Sequence changes in a minibinder against a cupin domain-containing protein

The starting design is an 89-residue minibinder that sits against its target through its second helix, the loop before it and several β-strands. The target is an (S)-ureidoglycine aminohydrolase cupin domain-containing protein from Alphaproteobacteria, possibly just one domain of it. All structures and binding outcomes described here are computed predictions, and none has been measured.

Target sequence: MDALYFYDVTKLGTPEPGAPVPDRVVEGAPTNKTWEIEVTPDGSVSTGIWEVQGGAWRVVKETWEFCTIIEGESELIEDGKEPRRITVGDSFIMRPGHSYIWRVITPTKKIYVIREDV

Starting binder sequence: MLSGEEIKEIAKELLSKGPYENDPDLKRAVLRYLKELAGPNAQLIKKDLSTDGKYVTIIVRVDDLEFEVVFKLQENGNWVFDSIEVRKV

Predicted structure:
């Protein structure tokens, strides 16, 4: 339709609520919200905005994801490694086939692009 | 070759193994299973959240078949399979 889409957190609609499955929760009761903005018809690529608060859980990645933190602070903790702090302006890739802990410091929001593993 | 009804019954069993964390997981599970069972041409037609926020409906087209899959939000924030229907289009 339009040639360009510009992300605007002030114009988001109703998010889909969610939470890590209980077996993956490490601390507290983390919950998340997803605003899915666009998905390719074959479902291979999706992009949107995601927000989390209230604890820590084990992320098990089955997809390739690029994201940029646009609000808040969290830590990413790989097994056996020191926590890595992430905050506004940080961008990173979460590769499929890996797991680690995401610990929320303050409610954290990201823009994401996810590719289904092919 | 599986019929639409056979695909529906197998997909129902697979999708019932949840629970699922959120929207991307729901859509991915539906497309993954339907591509495997019904063919690589599966396309997401629509994904809707109900007005009360408790149901997600995912519609996928595979050739001349259209699958409507519904998930229900649980009190703990996880999603579980609710129903699947198939029709020719």
């Amino acid at each position: 339709m339009d040639a360009l889409y510009f992300y605007d957190v002030t114009k988001l609609g109703t998010p889909e609520p969610g939470a890590p499955v209980p077996d993956r929760v490490v601390e507290g009761a983390p919950t998340n919200k997803t605003w899915e903005i666009e998905v390719t018809p074959d479902g291979s690529v999706s992009t949107g905005i995601w927000e989390v608060q209230g604890g820590a859980w084990r992320v098990v990645k089955e997809t390739w994801e690029f994201c940029t933190i646009i609000e808040g602070e969290s830590e990413l903790i790989e097994d056996g490694k020191e926590p890595r702090r992430i905050t506004v302006g940080d961008s990173f890739i979460m590769r499929p086939g890996h797991s680690y802990i995401w610990r929320v410091i303050t409610p954290t929001k990201k823009i994401y692009v996810i590719r289904e593993d092919v | 070759m599986l019929s639409g009804e056979e695909i529906k019954e197998i997909a129902k069993e697979l999708l019932s193994k949840g629970p699922y964390e959120n929207d991307p997981d729901l859509k991915r599970a539906v497309l993954r299973y339907l591509k495997e069972l019904a063919g690589p041409n599966a396309q997401l037609i629509k994904k809707d959240l109900s007005t009360d926020g408790k149901y997600v409906t995912i519609i996928v087209r595979v050739d001349d078949l259209e699958f409507e899959v519904v998930f229900k939000l649980q009190e703990n924030g996880n999603w579980v399979f609710d129903s699947i229907e198939v029709r020719k289009v």

On one side of the interface, binder Glu21, Gly77, Asn78 and Trp79 hydrogen-bond to the target backbone along Pro17 to Pro20. Nearby, binder Lys27 and Lys47 pair with target Glu36, while binder Arg28 and Arg32 reach an acidic patch formed by target Glu62 and Glu116. Binder Leu44 lies against target Val39. Each candidate is made from, and compared with, the reference, meaning the best design so far. Mutations always refer to the binder.

The first candidate combines P19F, K27F and V56K. Binder Pro19 grazes target Val21, Lys27 pairs with target Glu36 and rests on Val39, and binder Val56 has no lasting contact. What these mutations produce is far weaker predicted binding. No reliable pose emerges. Replacing a salt-bridging amine with an aromatic ring is a plausible cause, but the mutations cannot be separated.

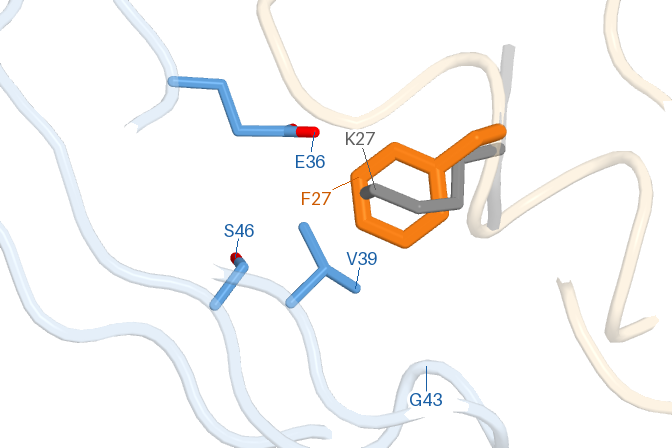
K27F near target Glu36, Val39 and Ser46, with the old side chain in gray, the new one in orange and target residues in blue. Throughout, dashed lines are the polar contacts of just the one model drawn; only those that persist from model to model count as bonds in the text.

R32K, K47R and N78E alter the arginine paired with target Glu62 and Glu116, the lysine paired with target Glu16 and Glu36, and the asparagine that bonds to the target backbone at Ala19 and Pro20. For this set, the model expects binding to fall sharply. The binder cannot be placed with confidence. Two mutations conserve charge, which casts suspicion on the new carboxylate, unable to donate hydrogen bonds as an amide does, although altered salt-bridge geometry could also contribute.

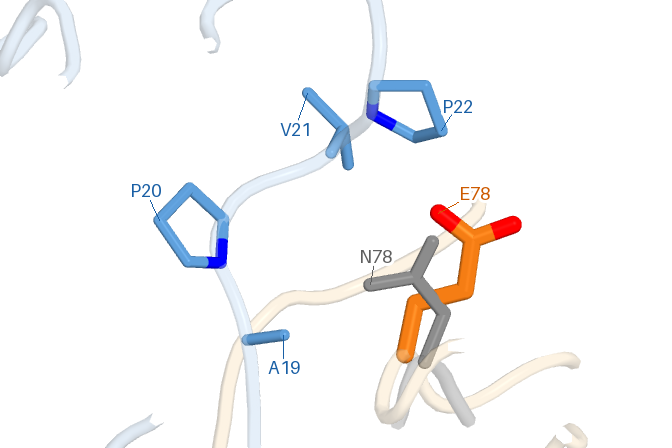
N78E beside target Ala19, Pro20, Val21 and Pro22.

E21F, N78L and W79T all replace residues that grip the target backbone, respectively at Ala19, at Ala19 and Pro20, and at Pro17. If they are made, binding is likely to be much poorer. The complex has no dependable arrangement, possibly because several side chains supporting the same stretch of interface change at once.

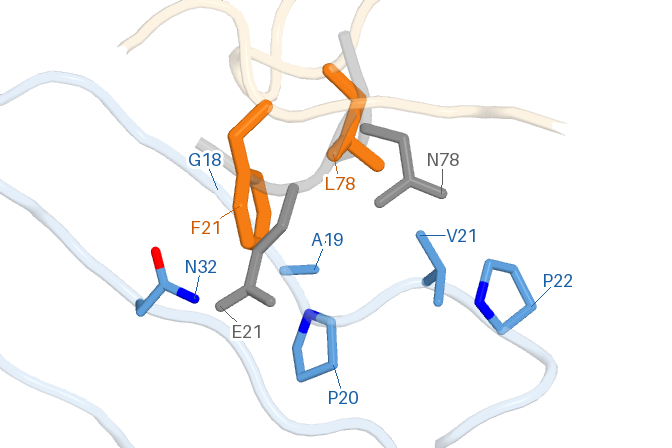
E21F and N78L with target Gly18 through Pro22 and Asn32.

In the reference for K35R, L44Q and W79F, Lys35 bonds to the backbone of target Asp42, Leu44 contacts target Val39 and Pro41, and Trp79 lies on target Pro17 and bonds to its backbone. If the binder undergoes these mutations, the complex is predicted to form less readily. Arg35 and Gln44 disengage, while Phe79 keeps the proline contact without the hydrogen bond. Binder Pro24 and Arg28 also lose packing, so the cost may be spread over several sites.

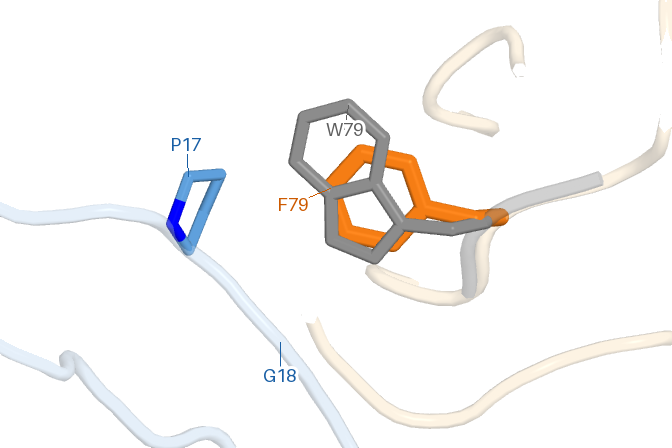
W79F next to target Pro17 and Gly18.

R28N, L31Y and K35R lie on the second helix. Arg28 touches target Thr63 and pairs with Glu116, Leu31 brushes target Asp42 and Gly43, and Lys35 bonds to the backbone of that aspartate. In the prediction, this mutant looks like a step backward. Tyr31 makes fuller contact with target Asp42 and Gly43, but Asn28 touches target Glu116 without a salt bridge and Arg35 lacks the backbone bond. The lost polar interactions may outweigh the added packing.

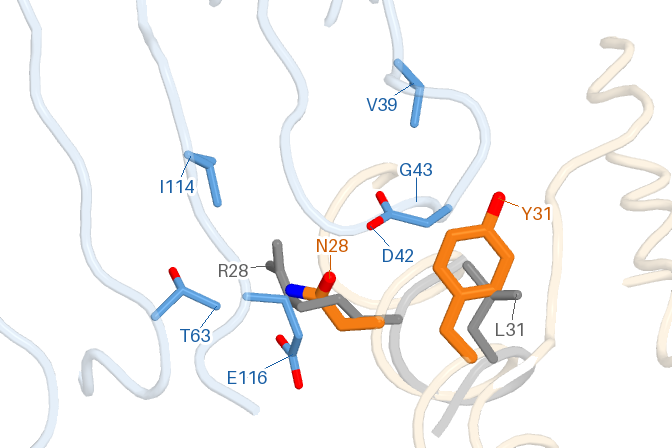
R28N and L31Y among target Asp42, Gly43, Thr63 and Glu116.

A42T, L44V and L49M change the first strand, where Ala42 skims target Pro41 and Asp42, Leu44 engages target Val39 and Pro41, and Leu49 leans on target Glu16. Together they leave predicted binding about where it was. Thr42 and Val44 make no persistent contact, and Met49 reaches target Thr14. Gains elsewhere, including a backbone hydrogen bond from binder Asp23 to target Glu16, may offset the losses. The mutations are not kept.

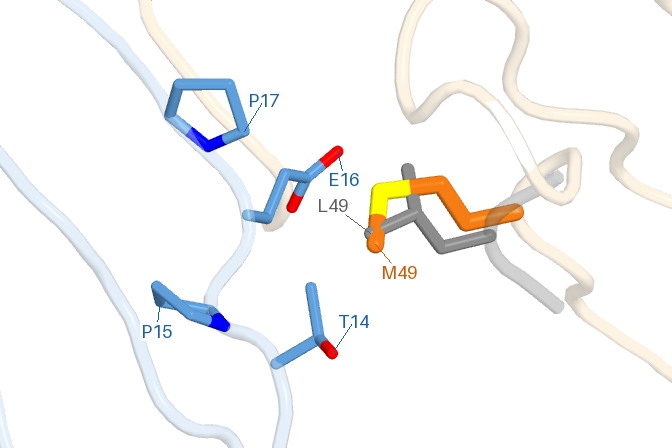
L49M alongside target Thr14, Pro15, Glu16 and Pro17.

R28P alone replaces the arginine that contacts target Thr63 and Glu116. What it produces in the model is weaker binding. Pro28 scarcely reaches target Glu116, and binder Arg32 loses its bridge to target Glu62. Binder Glu21 trades its bond to target Asn32 for a bridge to target Arg24. Both the missing charge and proline's tendency to distort a helix could be responsible.

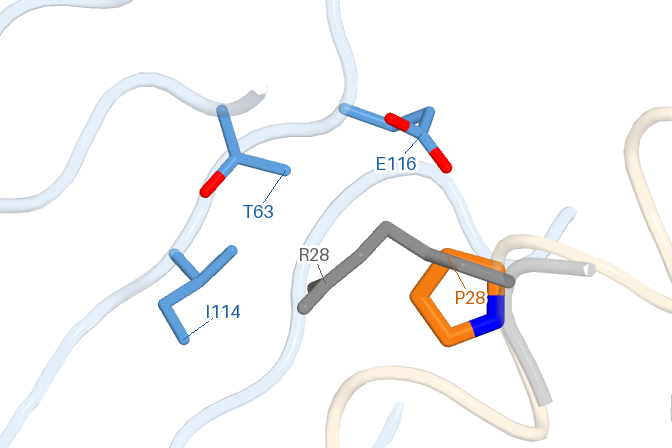
R28P facing target Thr63, Ile114 and Glu116.

The next candidate carries E21R, V56S and L73F. Glu21 lies along target Ala19 and Pro20 and bonds to Asn32, Val56 stays clear of the target, and Leu73 rests on target Pro17. For this combination, the model expects binding to fall steeply. With no trustworthy pose, contacts cannot explain the result, though it echoes the earlier candidate that replaced Glu21.

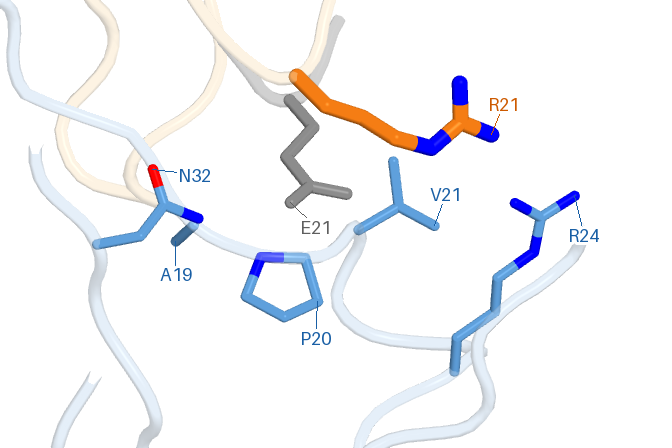
E21R with target Ala19, Pro20, Arg24 and Asn32.

G77L adds a side chain on the fourth strand, where glycine offers only a backbone hydrogen bond to target Ala19. If it is made, binding is predicted to be better. Leu77 keeps that bond and settles against target Gly18 and Thr31, although binder Asn78 loses its bond to target Pro20. The leucine probably covers surface left open where two glycines lay close together. This candidate becomes the reference.

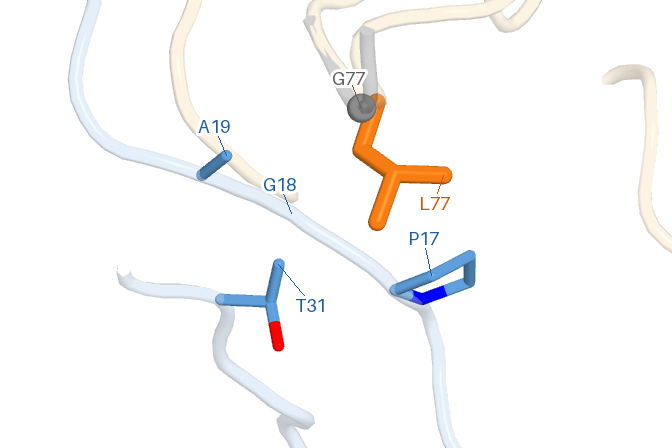
G77L beside target Pro17, Gly18, Ala19 and Thr31.

R28F, K46L and L49K are made in this background, where Arg28 pairs with target Glu62 and Glu116, Lys46 has no stable contact, and Leu49 touches target Glu16. With these mutations, the complex is expected to form less readily. Phe28 lies against target Ser46, Ile114 and Glu116, Leu46 remains unengaged, and Lys49 bridges to target Glu16. These gains apparently do not repay the loss of the arginine's charge pairs and of the bond from binder Glu21 to target Asn32.

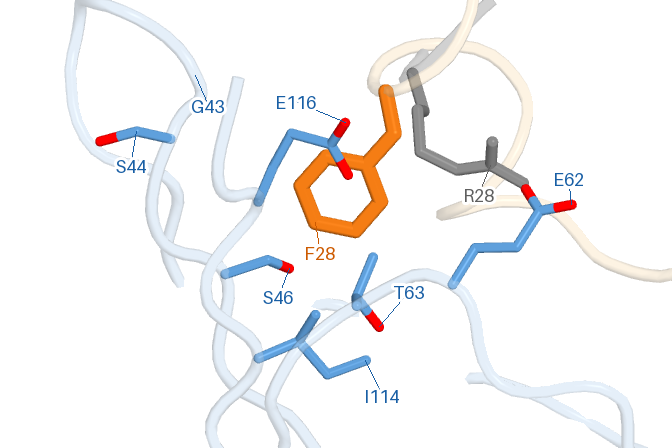
R28F among target Ser46, Glu62, Ile114 and Glu116.

L44I substitutes an isomer for the leucine that rests on target Val39 and shares a backbone hydrogen bond with Pro41. As modelled, the mutant looks like a step backward. Ile44 loses both interactions and only grazes target Pro41. Branching next to the backbone may fit poorly here. Valine lost the same contacts, though its accompanying mutations may have masked the cost.

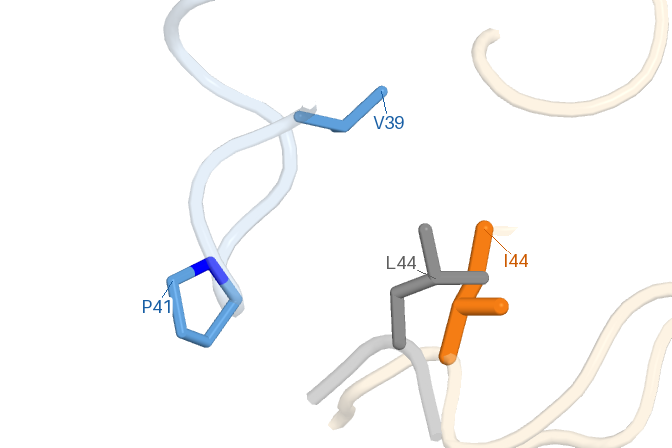
L44I near target Val39 and Pro41.

L31D changes a helix residue in only light contact with target Asp42 and Gly43. It pushes predicted binding far downward. Asp31 holds no contact, binder Lys35 and Leu44 lose their hydrogen bonds to the target backbone, and binder Lys27 leaves target Val39. Repulsion from target Asp42 may loosen this whole edge of the interface.

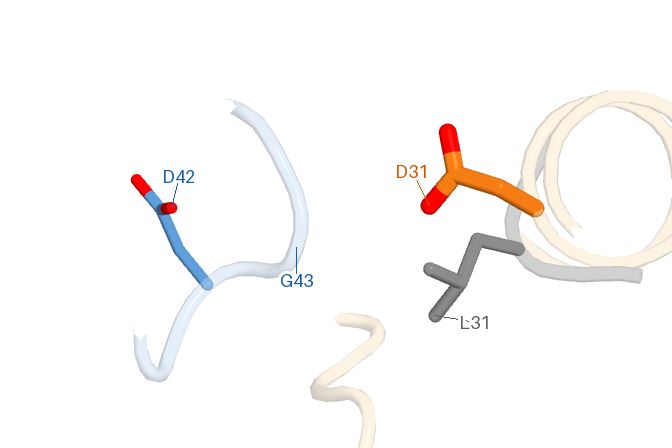
L31D opposite target Asp42 and Gly43.

L31V puts a smaller nonpolar residue in place of the same leucine, at the fringe of target Asp42 and Gly43. The computed result is weaker binding. Val31 brushes the same residues, so the contacts do not explain the drop. Valine's shorter reach or lower helix propensity might.

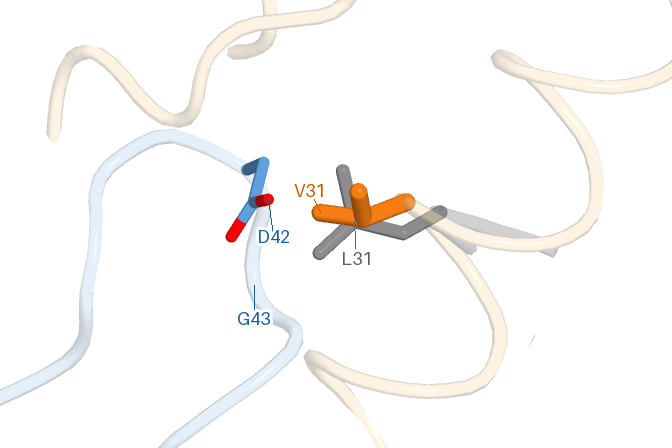
L31V with target Asp42 and Gly43.

A42I, V56K and L77T come together. In the reference, Ala42 skims target Pro41 and Asp42, Val56 just reaches target Glu16, and Leu77 covers target Gly18 and Thr31 while bonding to Ala19. If these mutations are made, binding is expected to be better. Lys56 forms a salt bridge with target Glu16, Thr77 lies along target Pro17, Gly18 and Ala19 with the backbone bond intact, and Ile42 stays peripheral. Binder Asn22 and Lys27 gain hydrogen bonds to target Asn32 and Ser46, respectively, while binder Arg28 loses its bridge to target Glu116 and Lys35 its bond to target Asp42. The new charge pair and the threonine's fit are both plausible contributors, but neither is isolated. All three mutations enter the reference.

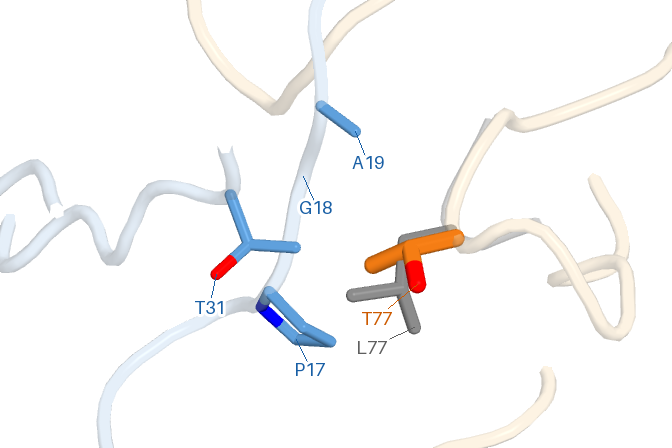
L77T against target Pro17, Gly18, Ala19 and Thr31.

D23V removes an aspartate that touches target Glu16 and sits near the like charges of both that residue and target Glu36. After this mutation, the complex is predicted to form about as readily. Val23 still touches Glu16, and binder Arg32 gains a bridge to target Glu116, but the hydrogen bonds from binder Asn22 and Lys27 disappear. Any relief from repulsion may be cancelled by those losses, and the reference keeps Asp23.

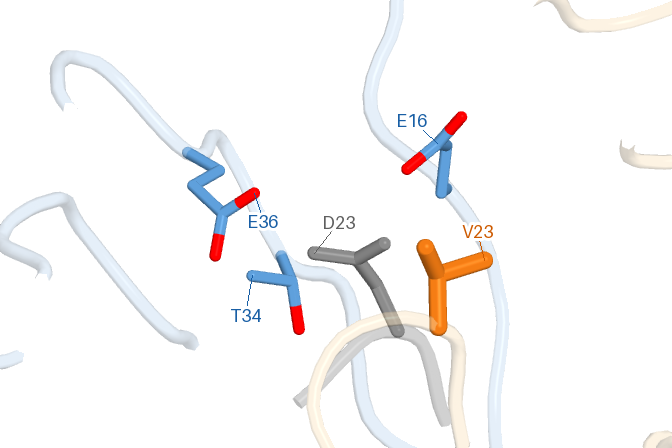
D23V near target Glu16, Thr34 and Glu36.

P24N, R28Y and N78L replace the proline on target Thr34, the arginine paired with target Glu62, and the asparagine contacting target Ala19 and Val21. The modelled mutant looks like a large step backward. Its placement is too uncertain to assign contacts. Earlier candidates that changed Arg28 or Asn78 also declined, so either could contribute, as could losing the rigid proline.

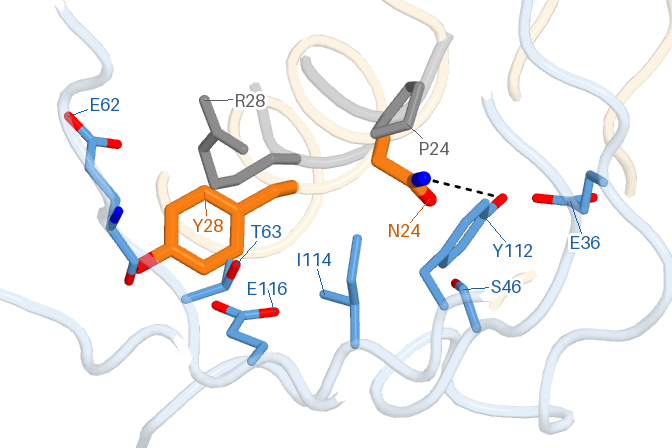
R28Y and P24N with target Glu36, Ser46, Glu62, Tyr112 and Glu116.

E21I, L49Y and K56R affect the glutamate bonded to target Ala19 and Asn32, a leucine now only skirting target Pro15 and Glu16, and the lysine paired with that Glu16. The set pushes computed binding sharply downward. No credible pose results. Losing the polar side chain at position 21 is a reasonable suspect, since phenylalanine and arginine there accompany similar declines, but it is never changed alone.

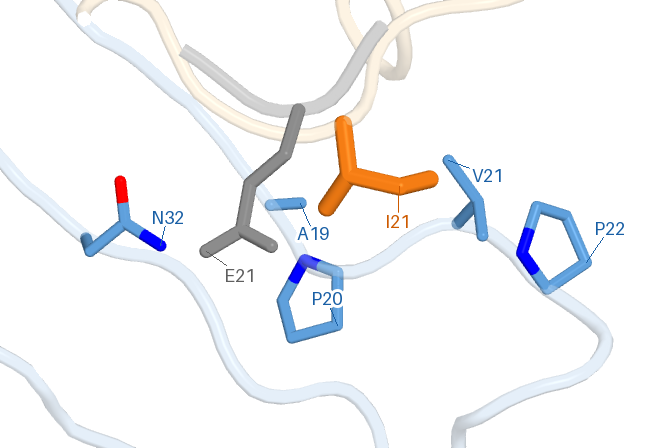
E21I, laid onto the earlier design's pose, beside target Ala19, Pro20, Val21 and Asn32.

L44Y enlarges the residue that contacts target Val39 and the backbone of Pro41. What it produces is weaker predicted binding. Tyr44 keeps both interactions and adds a hydrogen bond to target Glu36, and salt bridges appear elsewhere, while binder Asp23 loses its packing against target Glu16. The contacts do not account for the decline, a reminder that a fuller-looking interface need not be favored.

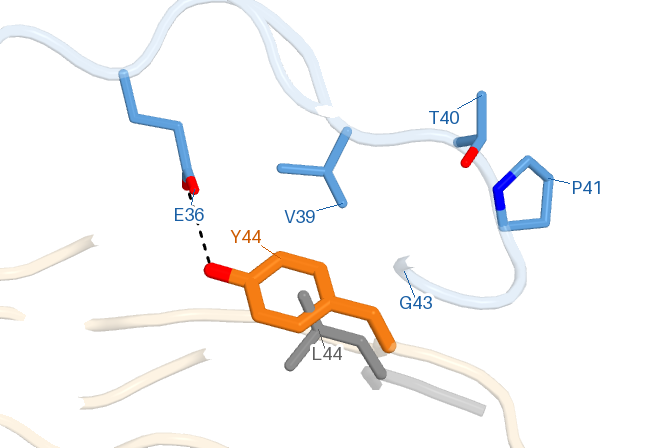
L44Y among target Glu36, Val39, Thr40 and Pro41.

R28F, now on its own, replaces the arginine that pairs with target Glu62 and leans on Glu116. For this mutation, the model expects binding to fall. Phe28 contacts target Thr63, Ile114 and Glu116, and binder Arg32 picks up a bridge to Glu116, but position 28 no longer supplies a charge. Aromatic packing seems an inadequate substitute in this acidic patch.

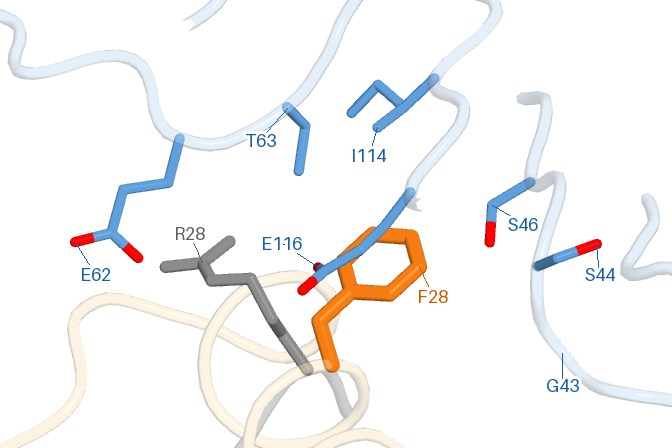
R28F facing target Glu62, Thr63, Ile114 and Glu116.

The best design overall comes from G77L followed by A42I, V56K and L77T, and so differs from the start by A42I, V56K and G77T. It is predicted to bind far better than the starting design, with a confidently modelled interface.

Final binder sequence: MLSGEEIKEIAKELLSKGPYENDPDLKRAVLRYLKELAGPNIQLIKKDLSTDGKYKTIIVRVDDLEFEVVFKLQENTNWVFDSIEVRKV

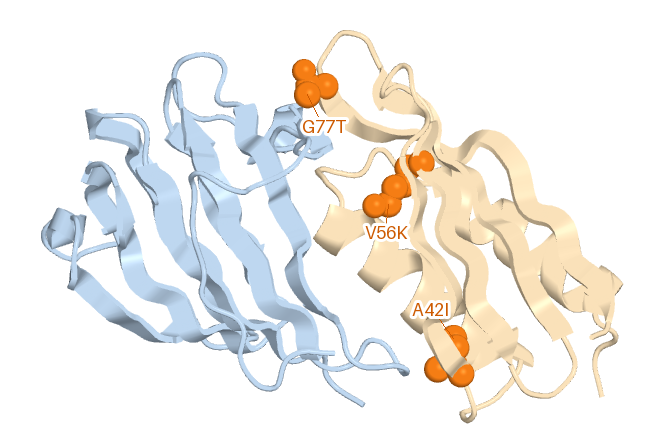
The whole final complex, with the target in pale blue, the binder in pale orange and side chains that differ from the start as orange spheres.

The predictions favor a binder that follows the target's exposed backbone from Pro17 to Val21. Binder Glu21, Asn78 and Trp79 supply hydrogen bonds and packing there, with Leu73 against target Pro17. They are best retained, although the evidence comes only from combined mutations. Position 77 benefits from a side chain that adds packing while preserving the backbone bond: leucine helps on its own, and threonine is present in the best design.

Against the target's glutamates, the predictions favor positive side chains: binder Lys27 and Lys47 at target Glu36, binder Arg28 and Arg32 at target Glu62 and near Glu116, and binder Lys56 at target Glu16. Support is most direct for Arg28, where both proline and phenylalanine lower predicted binding. Leucine is preferred at binder positions 31 and 44, where even the conservative L31V and L44I carry a cost, as does the larger Tyr44. The clearest single change to avoid is a negative charge at binder position 31, next to target Asp42.